How do you grip a surface where oily side chains sit among charges and exposed backbone? That is the problem posed by this bacterial HMA domain-containing protein, whose binding site spans a helix, strands and the loops around them. A binder has to cover the greasy parts without stranding polar groups that would otherwise be satisfied by water.

The target: MADYQFSLIIKTALMDHDHILDATDALGNAGCLDASIRGHADGMELLFERTASSLQVAISSAVSDVESAGYRVSRVQMEREAIPV

The starting design, a 93-residue minibinder: SVSEADTEEAAQKTKEHLERIRKEPLSEEAKKALDILIKFFDDIASGKPGEPIPPREILEIVRVLSGDERFQKLKAEDVGLQEYLKEIAKRNQ

In silico complex, binder last:
Amino acid sequence: MADYQFSLIIKTALMDHDHILDATDALGNAGCLDASIRGHADGMELLFERTASSLQVAISSAVSDVESAGYRVSRVQMEREAIPV
Amino acid sequence: SVSEADTEEAAQKTKEHLERIRKEPLSEEAKKALDILIKFFDDIASGKPGEPIPPREILEIVRVLSGDERFQKLKAEDVGLQEYLKEIAKRNQ
């Protein structure tokens, strides 16, 4: 088990503060409490620090959690320093 | 999908709305929560990656603002932002 750091970019409509609060509540209920949120021009970015048996499991479980909350994941991003080598 | 220019404009309008509410006599907890949201929308409006909001701060923002009756009233009274966002959505249909 290791901690993996990556981001999911979530495609969403135009957002105001209500949408951010509603999204945070829905994502927390779906199990995304290990993620931080920041704004993105085409949506919302969730920065995960997820403990899993592999990077593939970490990413796939995070995508599953986000999509169970009703959001569509558009892409995955990793910082250069987070890429396992 | 919505253009980056429309997203930046909507974020600027939302930021300005929150700044107006921020000037009201709110609790210190509500002021702190608003400062975080204002920064969030400012980052979007300026087109820059912002500082992430940690999970504990997100939960605190939700708790504080959802329970703040003055914030909720002021938010509900500002229908101009809601009409503006509807207009932007129509442009992008």
């Amino acid at each position: 088990m290791a901690d993996y750091q990556f981001s999911l970019i979530i495609k969403t409509a135009l957002m105001d503060h209500d949408h951010i609060l509603d999204a945070t509540d829905a994502l927390g209920n779906a199990g995304c409490l290990d993620a931080s949120i920041r704004g993105h021009a085409d949506g919302m970015e969730l920065l995960f620090e997820r403990t899993a048996s592999s990077l593939q499991v970490a990413i796939s479980s995070a995508v599953s959690d986000v999509e169970s909350a009703g959001y569509r994941v558009s892409r995955v991003q990793m910082e250069r320093e987070a890429i396992p080598v | 999908s919505v253009s980056e220019a429309d997203t930046e404009e909507a974020a600027q309008k939302t930021k300005e709305h929150l700044e107006r509410i921020r000037k009201e006599p709110l609790s210190e907890e509500a002021k702190k929560a608003l400062d975080i949201l204002i920064k969030f929308f400012d980052d979007i409006a300026s087109g820059k990656p912002g500082e992430p909001i940690p999970p504990r701060e997100i939960l605190e923002i939700v708790r504080v603002l959802s329970g703040d009756e003055r914030f909720q009233k002021l938010k509900a009274e500002d229908v101009g932002l809601q009409e503006y966002l509807k207009e932007i959505a129509k442009r992008n249909q």

Nothing here was measured in a lab; the structures and binding effects are all computed predictions. Each step applies its swaps to the best design so far and is judged against it.

Problem: Does swapping Pro52 to Thr, in the binder loop before helix 3, strengthen, weaken or preserve binding?

Solution: Weakens it, by this estimate. Proline rests against target Arg38 and Leu47, and its ring may hold the loop in shape. The threonine variant cannot be placed reliably on the target, so that explanation is tentative. Proline stays.

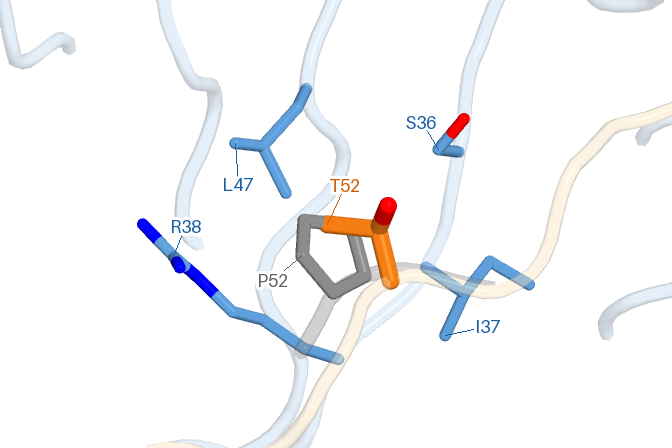
Pro52 to Thr, with the old side chain gray, the new one orange, and target Ser36, Ile37, Arg38 and Leu47 blue. Each close-up shows one of several predicted models, with close polar atoms joined by dashes; the text follows the consensus of the predictions, so the two can differ.

Problem: Is Pro55 to Met, in binder helix 3, expected to keep, gain or lose binding?

Solution: Likely to gain, and by a lot. Proline touches only target Ala35. Methionine reaches target Thr24, Leu27, Cys32, Leu33 and Ile37 too, and forms a backbone hydrogen bond with Ala35. It probably helps both by filling a largely hydrophobic pocket and by supplying the backbone NH that proline lacks. The swap carries forward.

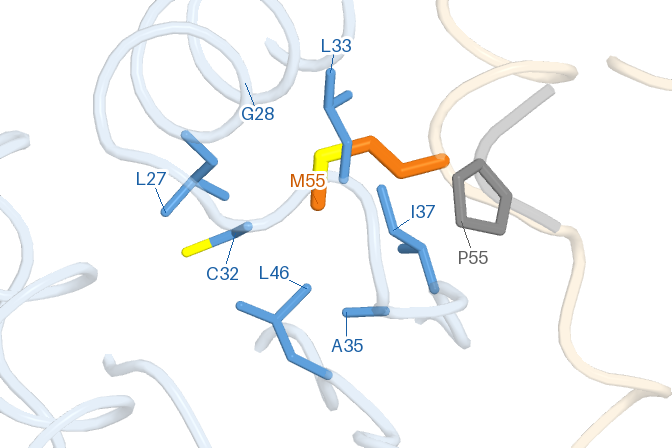
Pro55 to Met among target Leu27, Cys32, Leu33, Ala35 and Ile37.

Problem: With Ser1 to Tyr at the binder's N-terminus, is binding stronger or weaker?

Solution: Weaker, the prediction says. Serine has no lasting partner, while tyrosine leans on target Lys11. Elsewhere, binder Lys75 loses its hydrogen bond to target H17's side of the site, so the new contact may not repay the disturbance. Serine stays.

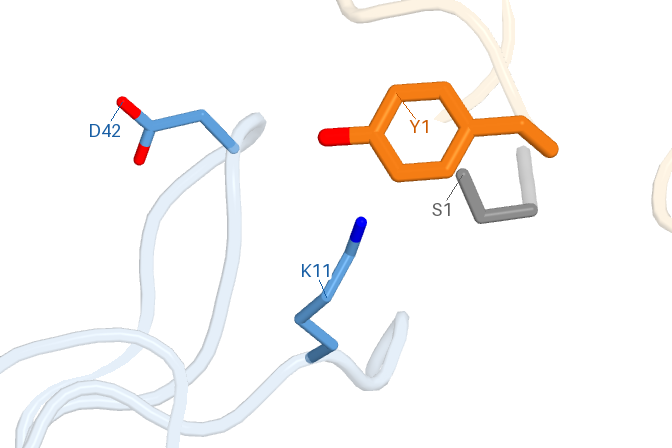
Ser1 to Tyr near target Lys11 and Asp42.

Problem: Does Phe40 to Met, in binder helix 2, gain or lose affinity?

Solution: Neither; predicted affinity is about unchanged. The ring covers target Leu14, Ile20, Ile37 and Gly39, whereas methionine keeps only Ile20. That hydrophobic contact may be the part that counts. With nothing gained, phenylalanine remains.

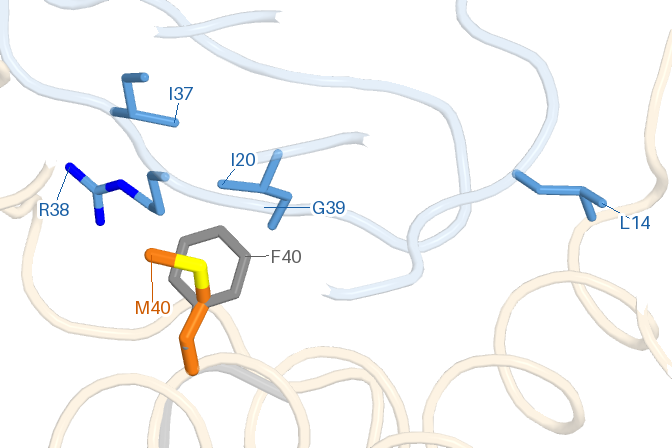
Phe40 to Met beside target Leu14, Ile20, Ile37 and Gly39.

Problem: Suppose the budget covers only improvements. Does Gly50 to Gln, in the loop before binder helix 3, qualify?

Solution: It doesn't; predicted binding goes down. Glycine's backbone hydrogen-bonds to target Arg38, but glutamine loses that bond and merely grazes the residue. The loop may need a bend that comes easily only to glycine, which stays.

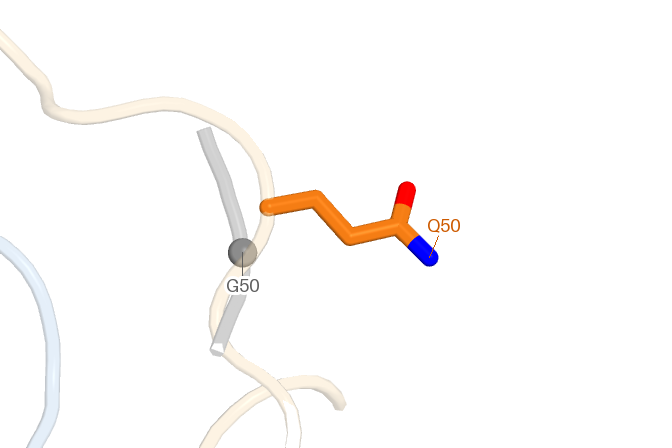
Gly50 to Gln, with no target residue near enough to draw.

Problem: Does Glu4 to Trp, in binder helix 1, bring stronger binding?

Solution: No, modelled binding weakens. Glutamate touches target Ala41 and Asp42, despite sharing the latter's charge. Tryptophan removes that repulsion and still meets Ala41, but binder Thr7 and Glu8 lose their hold on it. The bulky ring may crowd out its neighbours, and it is dropped.

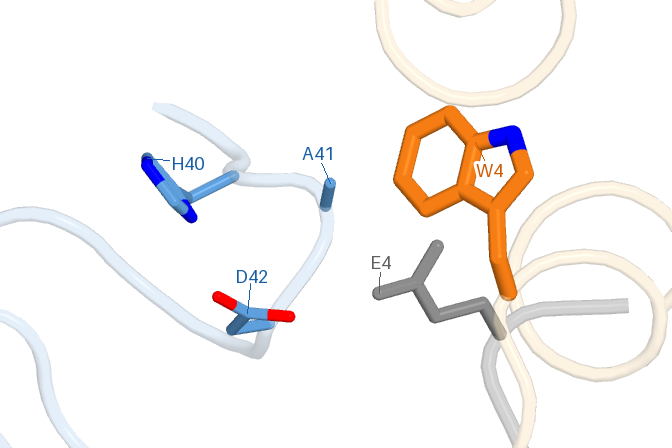
Glu4 to Trp beside target His40, Ala41 and Asp42.

Problem: What is the best estimate for Phe71 to Leu, in binder helix 4: binding strengthened, weakened or preserved?

Solution: Weakened, by this estimate. Phenylalanine only brushes target His17 and leucine makes no consistent contact, so direct interactions explain little. The ring may support the binder's own fold, and it stays.

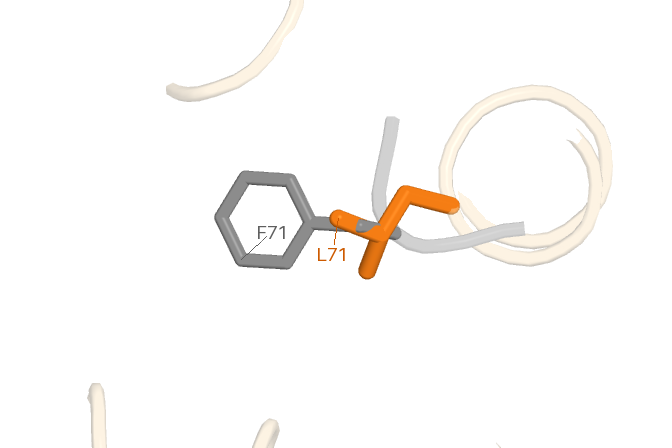
Phe71 to Leu, with the old binder laid onto the new pose and no target residue close enough to show.

Problem: Should we expect Phe40 to Gly, in binder helix 2, to keep, gain or lose binding?

Solution: Likely to lose it. Glycine gives up all the ring's contacts, including the one with target Ile20 that methionine preserved. It also tends to destabilize helices, so both packing and shape may suffer. Phenylalanine stays.

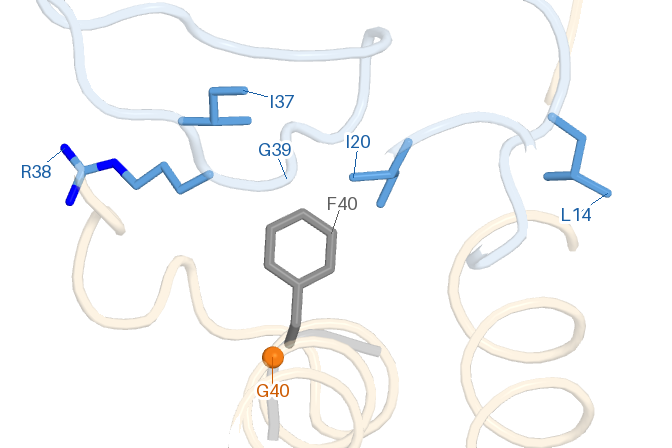
Phe40 to Gly facing target Leu14, Ile20, Ile37 and Gly39.

Problem: Pick the word for binding after Phe41 to Tyr, also in helix 2: stronger or weaker?

Solution: Weaker, as computed. Phenylalanine lies against target Met15, Asp16 and Ile20. Tyrosine hydrogen-bonds to the backbone of target Asp16 and His17 but leaves Met15 and Ile20. Those bonds may not cover the cost of accommodating a hydroxyl and stripping away its water. The swap is set aside.

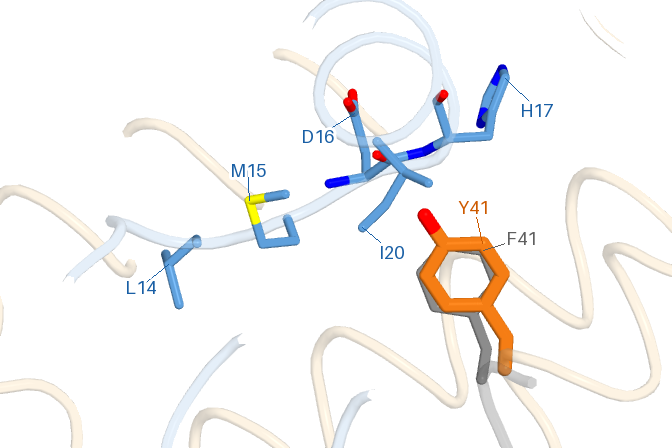
Phe41 to Tyr beside target Met15, Asp16, His17 and Ile20.

Problem: Does the binder gain or lose affinity with Arg56 to Lys, in helix 3?

Solution: Neither; computed affinity holds about level. Both side chains are long and positive, and both rest on target Leu33, so they appear to do the same job. Arginine remains.

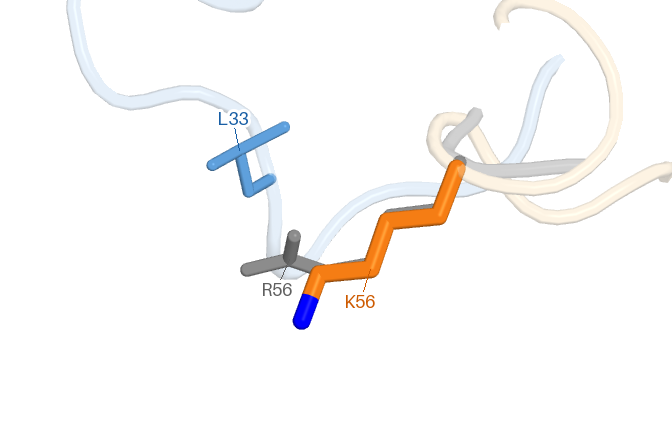
Arg56 to Lys next to target Leu33.

Problem: If only improvements make the cut, does Leu85 to Lys, in binder helix 5, get through?

Solution: It doesn't; expected binding falls. Leucine sits against target Met15 and Asp16, while lysine forms salt bridges with target Asp16 and Asp18. Charge pairs compete with water and here may be worth less than the packing they replace. Leucine stays.

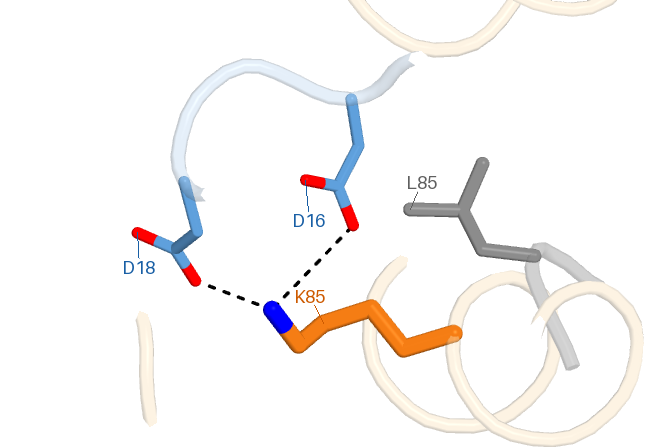
Leu85 to Lys near target Asp16 and Asp18, with the old binder laid onto the new pose.

Problem: Do Gly50 to Trp and Pro54 to Ile, together in the loop before binder helix 3, beat the best design so far?

Solution: No, predicted binding weakens sharply. Tryptophan lies on target Arg38 and Gly39 but lacks glycine's backbone hydrogen bond. Isoleucine, like proline, only skims target Ala35 and Ser36. Losing glycine is a plausible cause, given the glutamine result, but the two effects cannot be separated. Neither swap is kept.

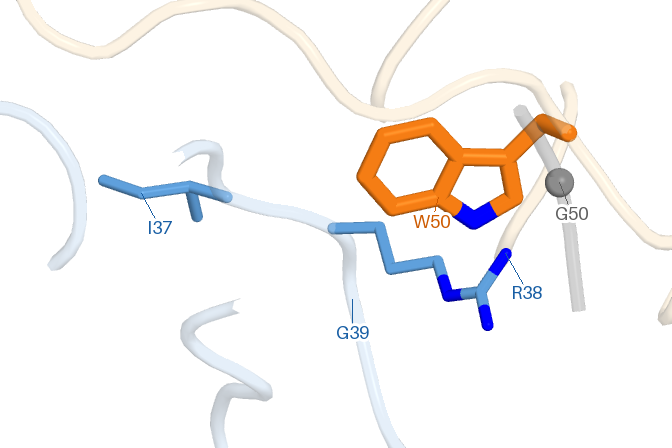
Gly50 to Trp beside target Ile37, Arg38 and Gly39.

Problem: Does pairing Phe41 to Tyr in binder helix 2 with Leu59 to Glu in helix 3 strengthen, weaken or preserve binding?

Solution: Weakens it, by this estimate. Tyrosine again bonds to the target backbone and loses target Ile20, while glutamate keeps leucine's contact with target Thr24. Tyrosine was unfavorable alone, so glutamate's share is unclear. Both are dropped.

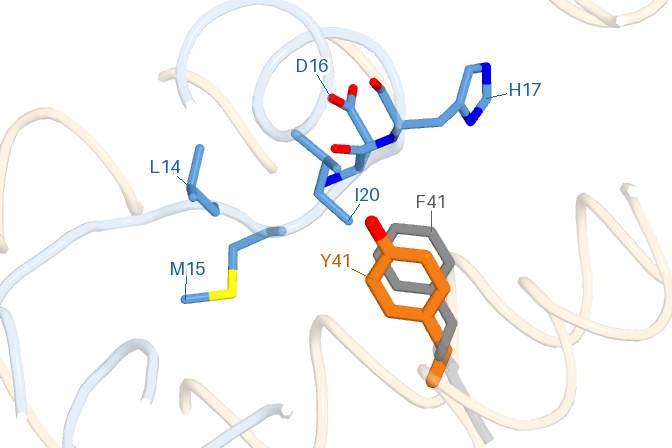
Phe41 to Tyr among target Leu14, Met15, Asp16, His17 and Ile20.

Problem: With Glu8 to Met in helix 1 and Leu81 to Tyr in helix 5, is the binder expected to keep, gain or lose binding?

Solution: Likely to gain. Methionine touches target Ala41 as glutamate did, perhaps suiting its methyl group better. Tyrosine just reaches target Asp16, where leucine had no stable contact. These small changes don't settle which swap helps, and both carry forward.

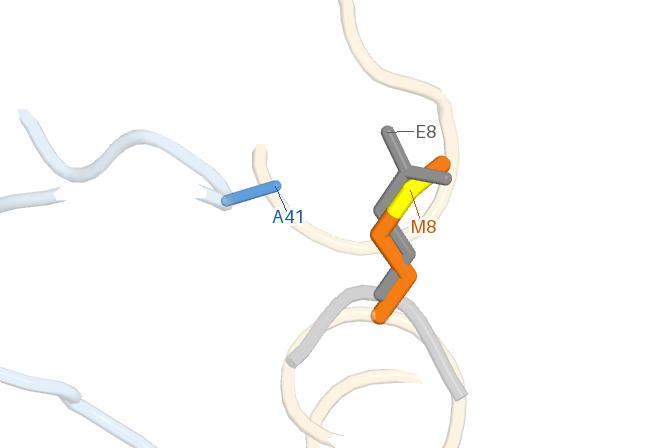
Glu8 to Met next to target Ala41.

Problem: Stronger or weaker after Ile58 to Met, in binder helix 3?

Solution: Stronger, in the prediction. Both residues contact target Thr24 and Ile37, but unbranched methionine may settle between them more easily. Elsewhere, binder Leu37 now meets target Leu21 and binder Phe40 meets target Arg38, while contacts with target Met15 fall away. The swap is kept.

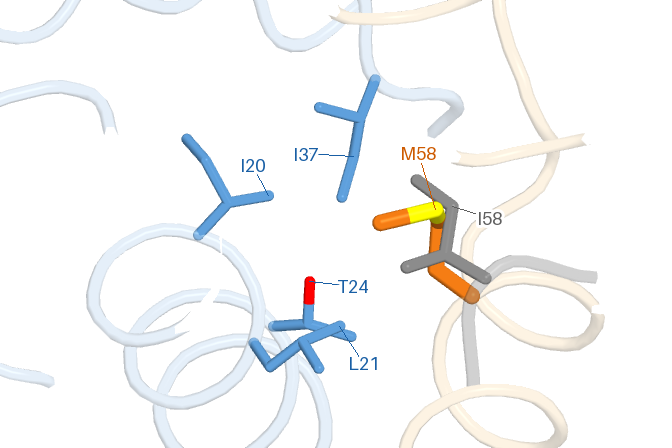
Ile58 to Met among target Ile20, Leu21, Thr24 and Ile37.

Problem: Is affinity gained or lost with Phe41 to Thr, in binder helix 2?

Solution: Neither; modelled affinity is about the same. The ring now touches target Asp16, His17 and Ile20, whereas threonine scarcely reaches Ile20. New contacts, including binder Leu37 with target His17, may compensate. This suggests that tyrosine's trouble involved more than lost packing, although the surrounding design has since changed. Phenylalanine remains.

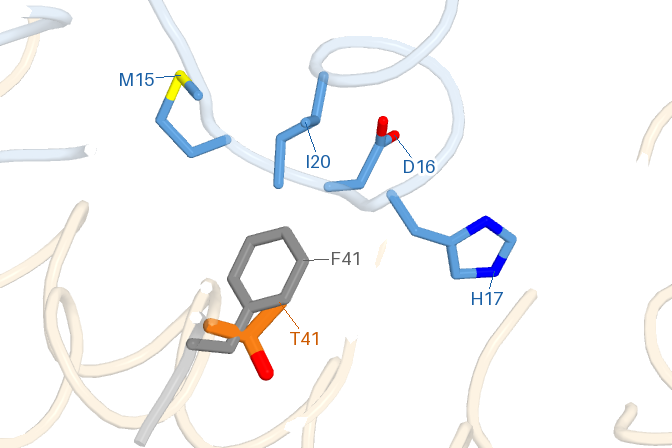
Phe41 to Thr beside target Met15, Asp16, His17 and Ile20.

Problem: Does Phe40 to Leu in binder helix 2, combined with Pro54 to Asp in the following loop, qualify as an improvement?

Solution: It doesn't; predicted binding is flat. Leucine keeps target Ile20 while giving up Ile37, Arg38 and Gly39, much like methionine earlier. Aspartate, like proline, stays at the fringe of target Ala35 and Ser36. Neither swap is adopted.

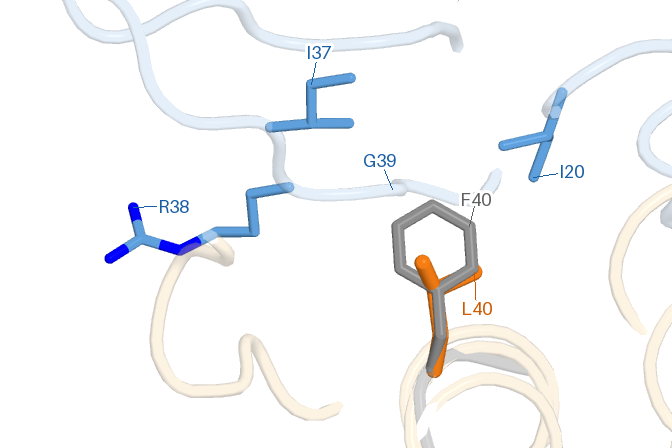
Phe40 to Leu beside target Ile20, Ile37, Arg38 and Gly39.

The best design overall carries Glu8 to Met, Pro55 to Met, Ile58 to Met and Leu81 to Tyr. It is predicted to bind far better than the start, with a confidently modelled interface.

Its sequence: SVSEADTMEAAQKTKEHLERIRKEPLSEEAKKALDILIKFFDDIASGKPGEPIPMREMLEIVRVLSGDERFQKLKAEDVGYQEYLKEIAKRNQ

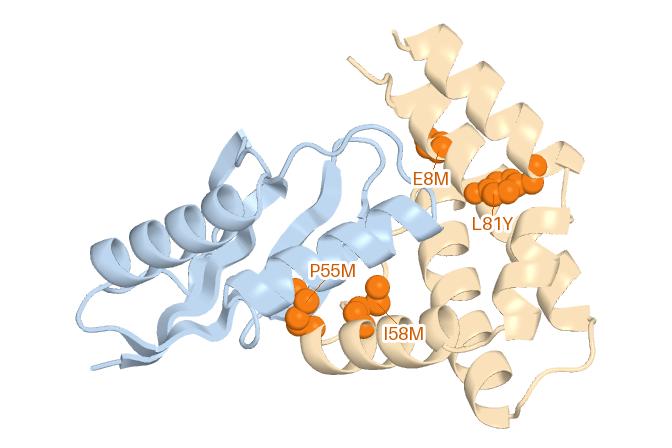
The final complex, with the target pale blue, the binder pale orange and the side chains that differ from the start as orange spheres.

So what does this target want? The predictions favor flexible hydrophobic side chains between its helix and strand, above all binder Met55, supported by Met58. They also favor backbone hydrogen bonds along that strand, from binder Gly50, Ile53 and Met55 to target Arg38, Ile37 and Ala35 respectively, with Gly50 and Pro52 left in place.

Binder position 40 appears to need a hydrophobic side chain that reaches target Ile20, though not necessarily a ring. Position 41 accepts phenylalanine or threonine, position 56 takes arginine or lysine, and Met8 and Tyr81 are favored as a pair. The predictions argue against large aromatics at binder positions 1 and 4, glycine at 40, tyrosine at 41, shrinking Phe71 to leucine, and trading Leu85's packing for salt bridges.